# Substitutions in a minibinder for glutathione-dependent formaldehyde-activating enzyme

The target is a bacterial glutathione-dependent formaldehyde-activating enzyme.

Target sequence: MVDGSCLCGKVRYQVEINPDNVLNCHCKFCRKAHGADYATMAIVDSSTLILNDESSCLKEHQSGAGGYRAFCSECGTRLMNYSPDRTSFFCVTLSTVDTPLDLKPAAHINVESKAGWCAPYEGIPQFSAFPEGL

Starting binder sequence: NKLKRLKREKRVIILLLKVAIRMFAYAIKQGNEERAEKLYKMIEEKIEELEEVEEEIEEEESN

Folding the sequences together gives this model.
Amino acid sequence: MVDGSCLCGKVRYQVEINPDNVLNCHCKFCRKAHGADYATMAIVDSSTLILNDESSCLKEHQSGAGGYRAFCSECGTRLMNYSPDRTSFFCVTLSTVDTPLDLKPAAHINVESKAGWCAPYEGIPQFSAFPEGL
Amino acid sequence: NKLKRLKREKRVIILLLKVAIRMFAYAIKQGNEERAEKLYKMIEEKIEELEEVEEEIEEEESN
Repeated sequence: MVDGSCLCGKVRYQVEINPDNVLNCHCKFCRKAHGADYATMAIVDSSTLILNDESSCLKEHQSGAGGYRAFCSECGTRLMNYSPDRTSFFCVTLSTVDTPLDLKPAAHINVESKAGWCAPYEGIPQFSAFPEGL
Repeated sequence: NKLKRLKREKRVIILLLKVAIRMFAYAIKQGNEERAEKLYKMIEEKIEELEEVEEEIEEEESN
């Protein structure tokens, strides 16, 4: 179990992370949603998620192929991305994890959509395309 | 080493297949034929990639 939180601390969570299920996604949805060159995400079993949001700050935005991207309405931190059923696909944004982790992402995905200035770091596999809108 | 790198690549391909298959099943359930067809093609591509990496692993292990 690891602990994670948004920038302002009002949304907190615990979840199990398998180091082998961490990916760098370069798709346009991830780049725009996070305002970043790519998003490092951990694909998780949502049944392990424990959410604490006493202030009701966690909000959802539906985008892509109908999936949801959850964020803190107070500070804007993008915390989670999941399919509408919340079980076919669920991930947490790795950079919002507070617990120290010694892991290496397993791959870069969607590199065909990468930012033009981005040089994905070496040492892990790159996959040209994969389903966007996760 | 090359064998370790290939085995890591194989594990990632399997992860991506699992995700794509779950998304495909969801698209079918929702009647989204365009997305289902796109996902099916991605699944086929990853299966071909899996077969290729498995052949490379076999070749490396036989040396």

All structures and binding outcomes here are computed predictions, not laboratory measurements.

## Mutant 1

In the binder's first helix, Leu16 rests against target Ile109, Phe127 and Phe130, Ala20 has no steady contact, and Tyr26 meets target Pro84 and Asp85. In its second helix, Leu39 touches target Pro131. What follows from Leu16 to Ile, Ala20 to Arg, Tyr26 to Leu and Leu39 to Val?

Result: Predicted affinity falls sharply, and the binder cannot be placed reliably. Reshaping three contacts while adding a charge probably spoils the hydrophobic fit.

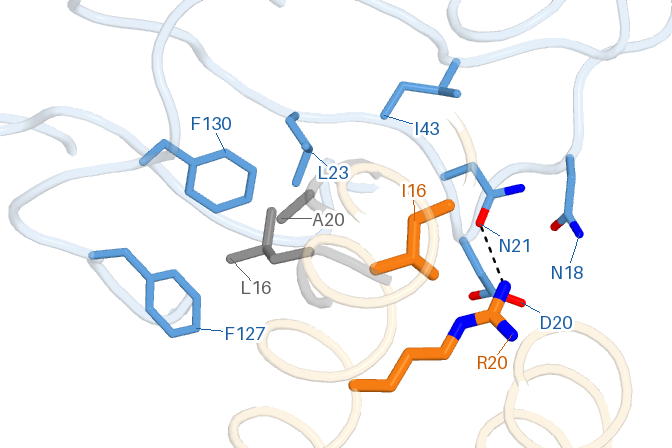
Leu16 to Ile and Ala20 to Arg near target Phe127 and Phe130, with old side chains gray, new ones orange and target residues blue. The close-ups each come from a single predicted structure, whose polar contacts are dashed; the text follows the consensus of the predictions, so the two can differ.

## Mutant 2

On the first helix, binder Arg8 hydrogen-bonds to the target's Gly123 backbone near its Lys104, while Arg11 forms a salt bridge with target Asp20. How do Arg8 to Tyr, Arg11 to Tyr, Tyr26 to Met and Leu39 to Val fare?

Result: Predicted binding is greatly reduced, with no dependable bound arrangement. Losing the salt bridge may contribute, as may poorer packing against the target's prolines.

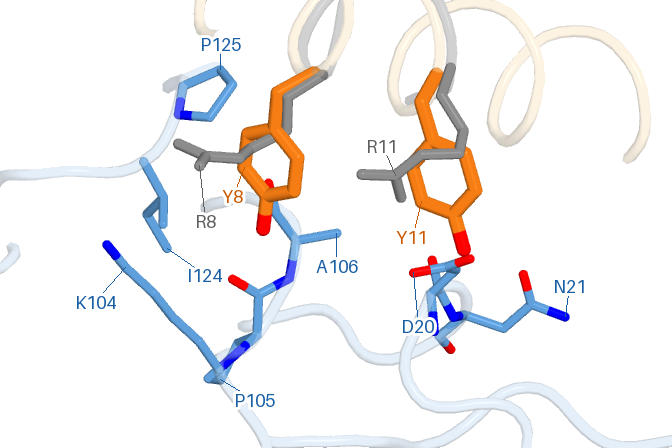
Arg8 to Tyr and Arg11 to Tyr, overlaid on the parent pose near target Asp20 and Lys104.

## Mutant 3

Binder Val12, a turn beyond Arg8, sits against target Ala106, Ala107 and Phe127. What do Arg8 to Lys and Val12 to Thr do?

Result: Predicted affinity decreases. Lys8 has no steady partner and Thr12 loses target Ala107, although binder Leu16 gains target Leu23. The lost hydrogen bond or a hydroxyl in a nonpolar spot could be responsible.

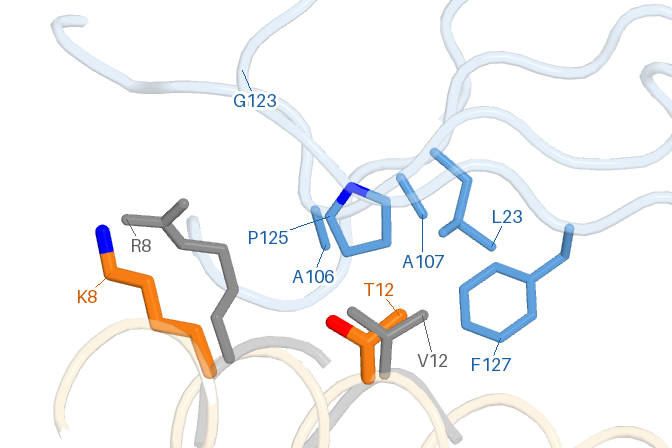
Val12 to Thr and Arg8 to Lys beside target Ala106, Ala107 and Gly123.

## Mutant 4

Along the first helix, binder Ile13 touches target Phe127, Leu15 meets target Asn21, Leu23 and Ile43, and Arg22 lies against target Ser88. What happens with Arg11 to His, Ile13 to Gln, Leu15 to His and Arg22 to Leu?

Result: The modelled interface deteriorates severely, leaving the binder's position uncertain. Making two hydrophobic contacts polar while removing the salt-bridging arginine is a plausible cause.

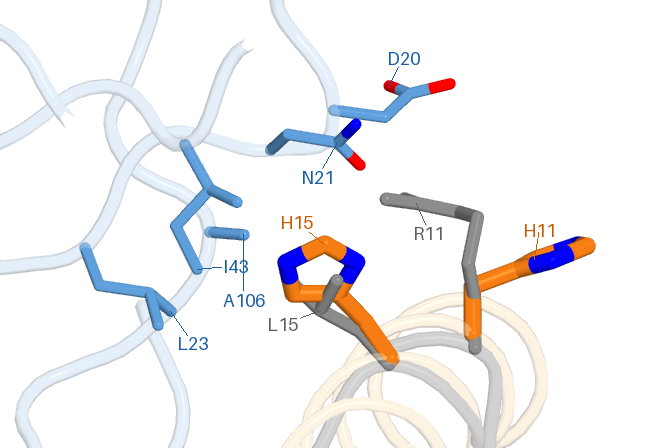
Leu15 to His and Arg11 to His, overlaid on the parent pose near target Asp20, Asn21 and Leu23.

## Mutant 5

Binder Tyr26 leans on target Pro84 and Asp85. What is the effect of Tyr26 to Phe?

Result: Predicted binding is essentially unchanged, and the starting design remains the parent sequence. Phe26 keeps both contacts, suggesting that the hydroxyl adds little.

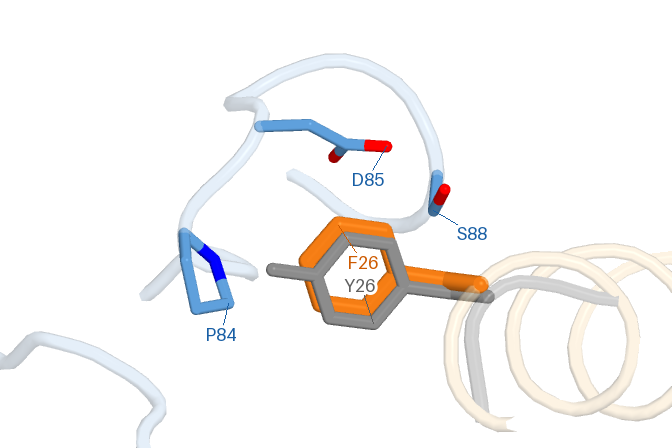
Tyr26 to Phe beside target Pro84 and Asp85.

## Mutant 6

Binder Lys46, on the second helix, only grazes target Phe127 and Ala129. How does Lys46 to Val fare alongside Ile13 to Leu, Arg22 to Leu and, at target Pro131, Leu39 to Trp?

Result: Predicted affinity falls steeply, and no reliable complex emerges. Tryptophan may be too bulky here, but its effect cannot be separated from the others.

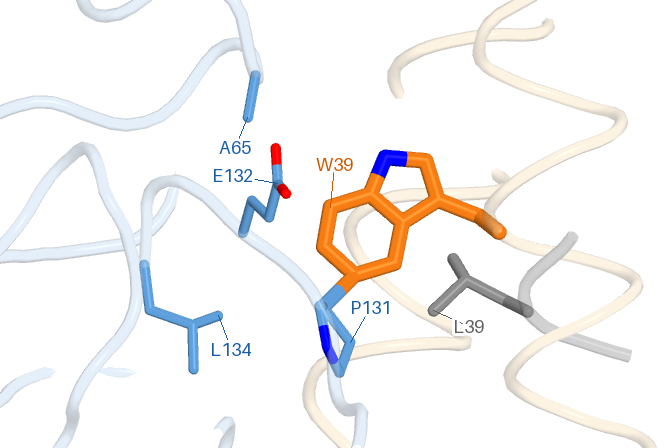
Leu39 to Trp near target Pro131 and Leu134.

## Mutant 7

Binder Val19 contacts target Phe89 and Phe130, while Met42, on the second helix, contacts target Phe130 and Pro131. What comes of Val19 to Ile with Met42 to His?

Result: Predicted binding is improved, and this mutant becomes the parent sequence. Both positions keep their partners, and Ile19 also reaches target Ile43. Its extra carbon may fill hydrophobic space, though His42 could also contribute.

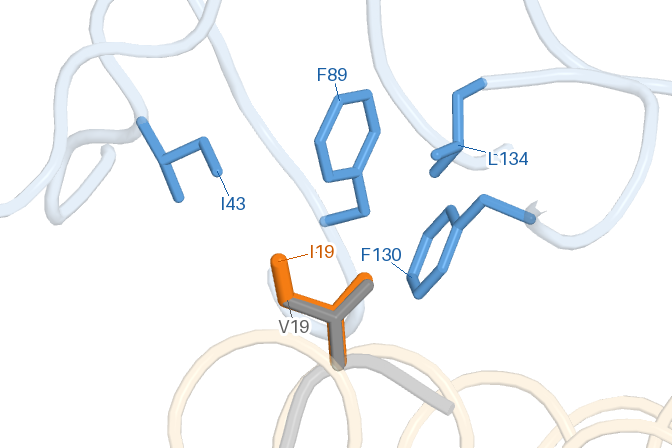
Val19 to Ile among target Ile43, Phe89 and Phe130.

## Mutant 8

Binder Val12 faces target Ala106, Ala107 and Phe127, and Tyr26 faces target Pro84 and Asp85. What do Val12 to Tyr and Tyr26 to His bring?

Result: The pair is predicted to be strongly deleterious, with no trustworthy placement. Tyrosine probably crowds a site that accommodates valine, although His26 may share the blame.

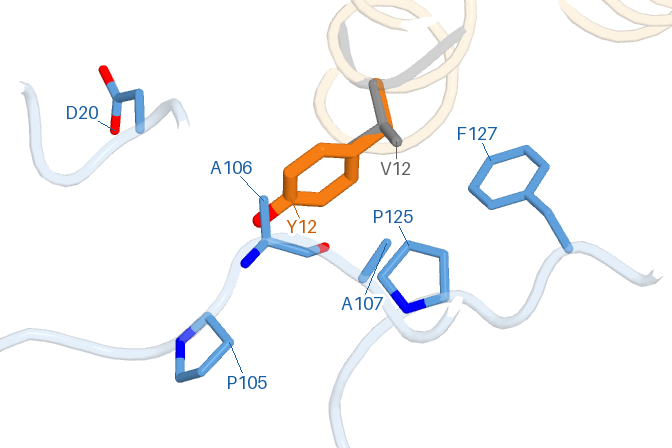
Val12 to Tyr, overlaid on the parent pose near target Ala106, Ala107 and Phe127.

## Mutant 9

Binder Leu16 nestles among target Ile109, Phe127 and Phe130. How does Leu16 to Val fare?

Result: Predicted affinity decreases sharply, and the model cannot settle on a bound position. The shorter, beta-branched valine probably fails to reach into this hydrophobic cluster, and it also favors helices less.

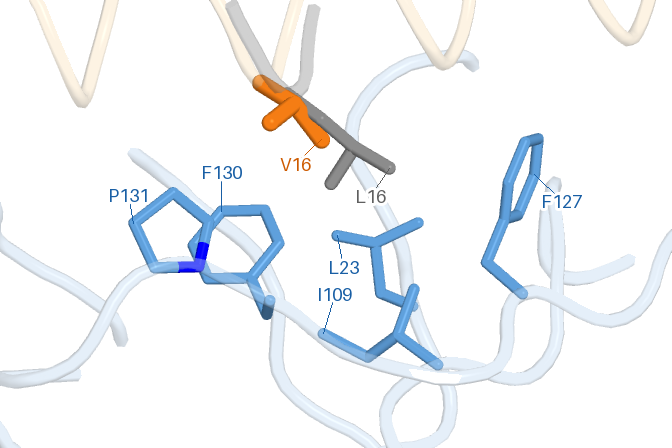
Leu16 to Val facing target Ile109, Phe127 and Phe130.

## Mutant 10

In the parent sequence, Ile13 touches target Phe127, and Leu15 touches target Asn21 and Leu23. What follows from Ile13 to Leu and Leu15 to Ile?

Result: Predicted binding is greatly reduced. Leu13 retains target Phe127, while Ile15 keeps only target Asn21. Side-chain branching may matter, but this small contact change does not fully explain so large a drop.

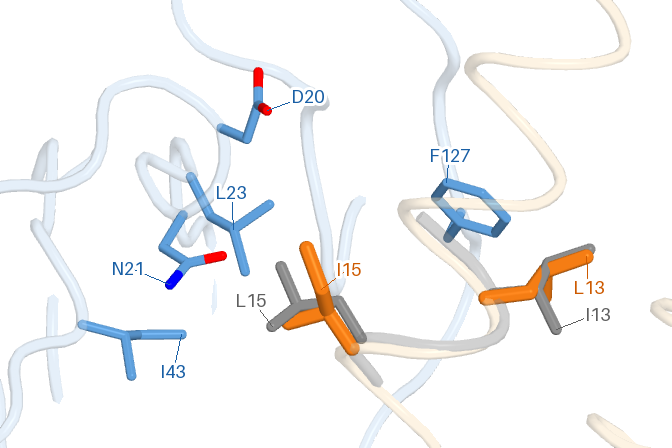
Leu15 to Ile and Ile13 to Leu near target Asn21, Leu23 and Phe127.

## Mutant 11

Binder Arg8 lies near target Lys104 and, in the current parent sequence, has no hydrogen bond to target Gly123. What does Arg8 to Gln do?

Result: Predicted affinity rises, and Gln8 is carried forward. It hydrogen-bonds to the target's Ala106 backbone and touches its Pro125, while binder Glu9 gains target Phe127. A neutral amide likely relieves repulsion between positive charges while supplying a polar contact.

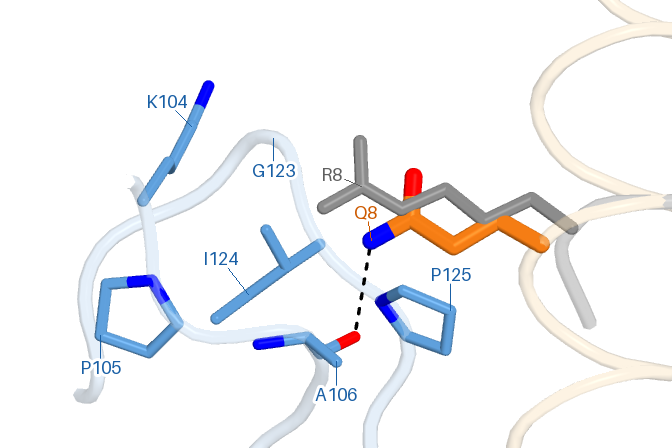
Arg8 to Gln beside target Lys104, Ala106 and Pro125.

## Mutant 12

Binder Leu15 meets target Asn21 and Leu23, and Arg22 meets target Ser88. What happens with Leu15 to Lys and Arg22 to Leu?

Result: The modelled interface deteriorates drastically, with no convincing docked position. Lysine may be poorly suited to the surface around target Leu23. However, every mutant carrying Arg22 to Leu has fared badly, so either substitution could be responsible.

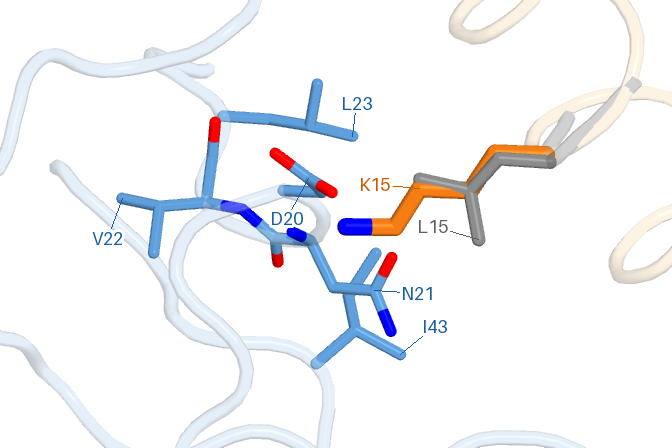
Leu15 to Lys, overlaid on the parent pose near target Asn21 and Leu23.

## Mutant 13

Binder Arg5, early in the first helix, just brushes target Pro125, and Ala20 has no steady partner. How do Arg5 to Phe and Ala20 to Leu fare?

Result: Predicted affinity increases, and both join the parent sequence. Phe5 lies against target Ile124 and Pro125, and Leu20 against target Phe130 and Pro131. The added nonpolar contact apparently outweighs a lost hydrogen bond from binder Arg35 to the target's Glu132 backbone.

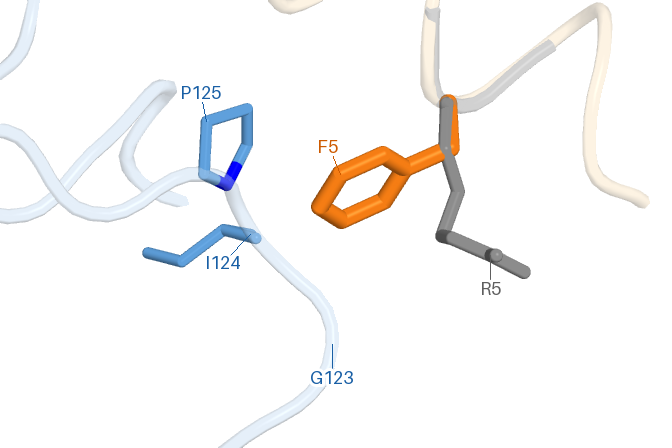
Arg5 to Phe beside target Gly123, Ile124 and Pro125.

## Mutant 14

Binder Leu16, Leu20 and His42 all touch target Phe130, and Lys46 now hydrogen-bonds to the target's Ala129 backbone. What comes of Leu16 to Arg, Leu20 to Asn, His42 to Arg and Lys46 to Tyr?

Result: Predicted affinity falls far below the parent's, and the binding geometry becomes uncertain. Burying charged and polar groups against the target's aromatic rings is probably costly.

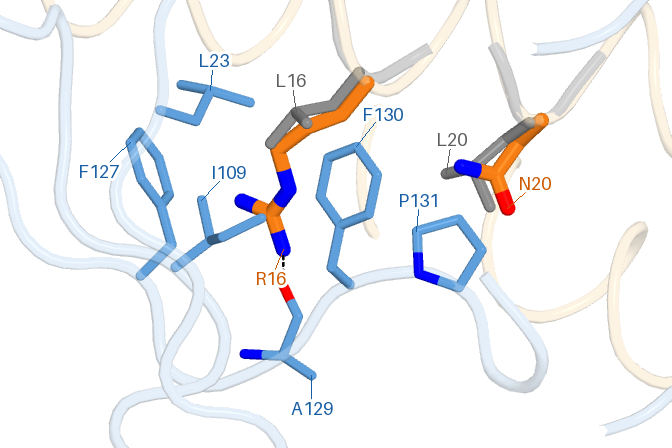
Leu16 to Arg and Leu20 to Asn near target Phe127, Phe130 and Pro131.

## Mutant 15

Binder Phe5 and Gln8 contact target Pro125, while Leu16 and Ile19 share target Phe130. What is the effect of Phe5 to Trp, Gln8 to Glu, Leu16 to Ile and Ile19 to Glu?

Result: The set is predicted to be highly deleterious and yields no reliable complex. Glu19 would put a charge among hydrophobic residues, and Ile16 is beta-branched like the valine tried earlier. Either could contribute.

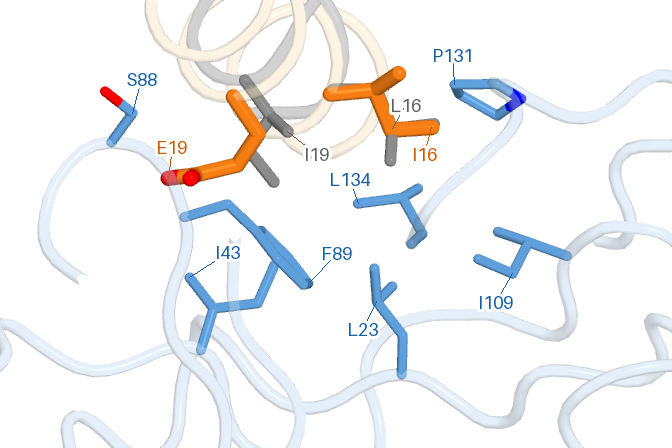
Ile19 to Glu and Leu16 to Ile near target Ile43, Phe89 and Ile109.

## Mutant 16

On the first helix, binder Glu9 touches target Pro125 and Phe127, and Met23 touches target Leu134. What do Glu9 to Lys and Met23 to Leu bring?

Result: The modelled interface improves, and both are kept. Lys9 retains the same partners, while binder Leu23 adds target Ser88. Binder Leu15 and Arg35 also regain target Leu23 and Ala65, respectively. Leucine may fit more snugly than methionine, though the charge reversal could matter too.

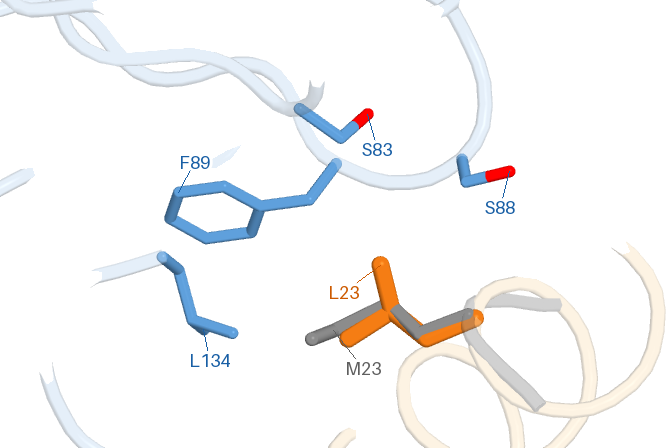
Met23 to Leu near target Ser88 and Leu134.

## Mutant 17

Binder Tyr26 meets target Pro84 and Asp85. On the second helix, Arg35, Leu39 and Lys46 contact target Ala65, Pro131 and Ala129, respectively. How do Tyr26 to Phe, Arg35 to Asn, Leu39 to Phe and Lys46 to Tyr fare?

Result: The combination is predicted to be beneficial and is kept. Phe26 holds its contacts, Asn35 hydrogen-bonds to the target's Ala65 backbone, and Phe39 adds target Leu134. Tyr46 preserves the backbone hydrogen bond and lies against target Phe127 and Phe130. Binder His42 gains target Ala129, while Leu15 loses target Leu23. Since Phe26 alone was neutral earlier, the gain probably comes from the second helix.

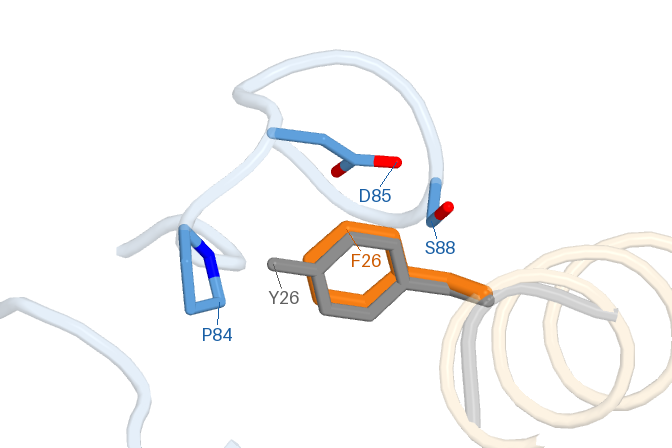
Tyr26 to Phe beside target Pro84, Asp85 and Ser88.

## What the predictions favor

Mutant 17 is the best design overall, with predicted binding greatly improved over the start.

Final binder sequence: NKLKFLKQKKRVIILLLKILIRLFAFAIKQGNEENAEKFYKHIEEYIEELEEVEEEIEEEESN

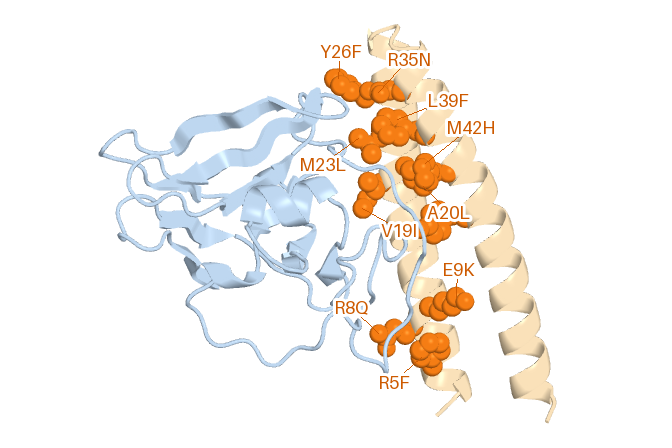
The final complex, with the target pale blue, the binder pale orange and side chains that differ from the start as orange spheres.

The predictions favor hydrophobic coverage of the target loop bearing Phe127, Phe130 and Pro131, and of nearby Ile43, Phe89 and Ile109. The binder's first helix supplies aliphatic side chains: a compact Val12, isoleucines at 13 and 19, and leucines at 16, 20 and 23. Leu16 has the clearest individual support. The second helix adds rings with Phe39, His42 and Tyr46, although each arrived with other substitutions.

At the edges, the models favor aromatic rings at binder positions 5 and 26 against target prolines, and neutral amides at 8 and 35 that hydrogen-bond to the target backbone.

They argue against a shorter, beta-branched residue at binder position 16 and a positive charge beside target Lys104. Less certainly, because these changes came in groups, they also disfavor polar or bulky residues at 12, charges at 16 or 19, and replacing binder Leu15 or Arg22.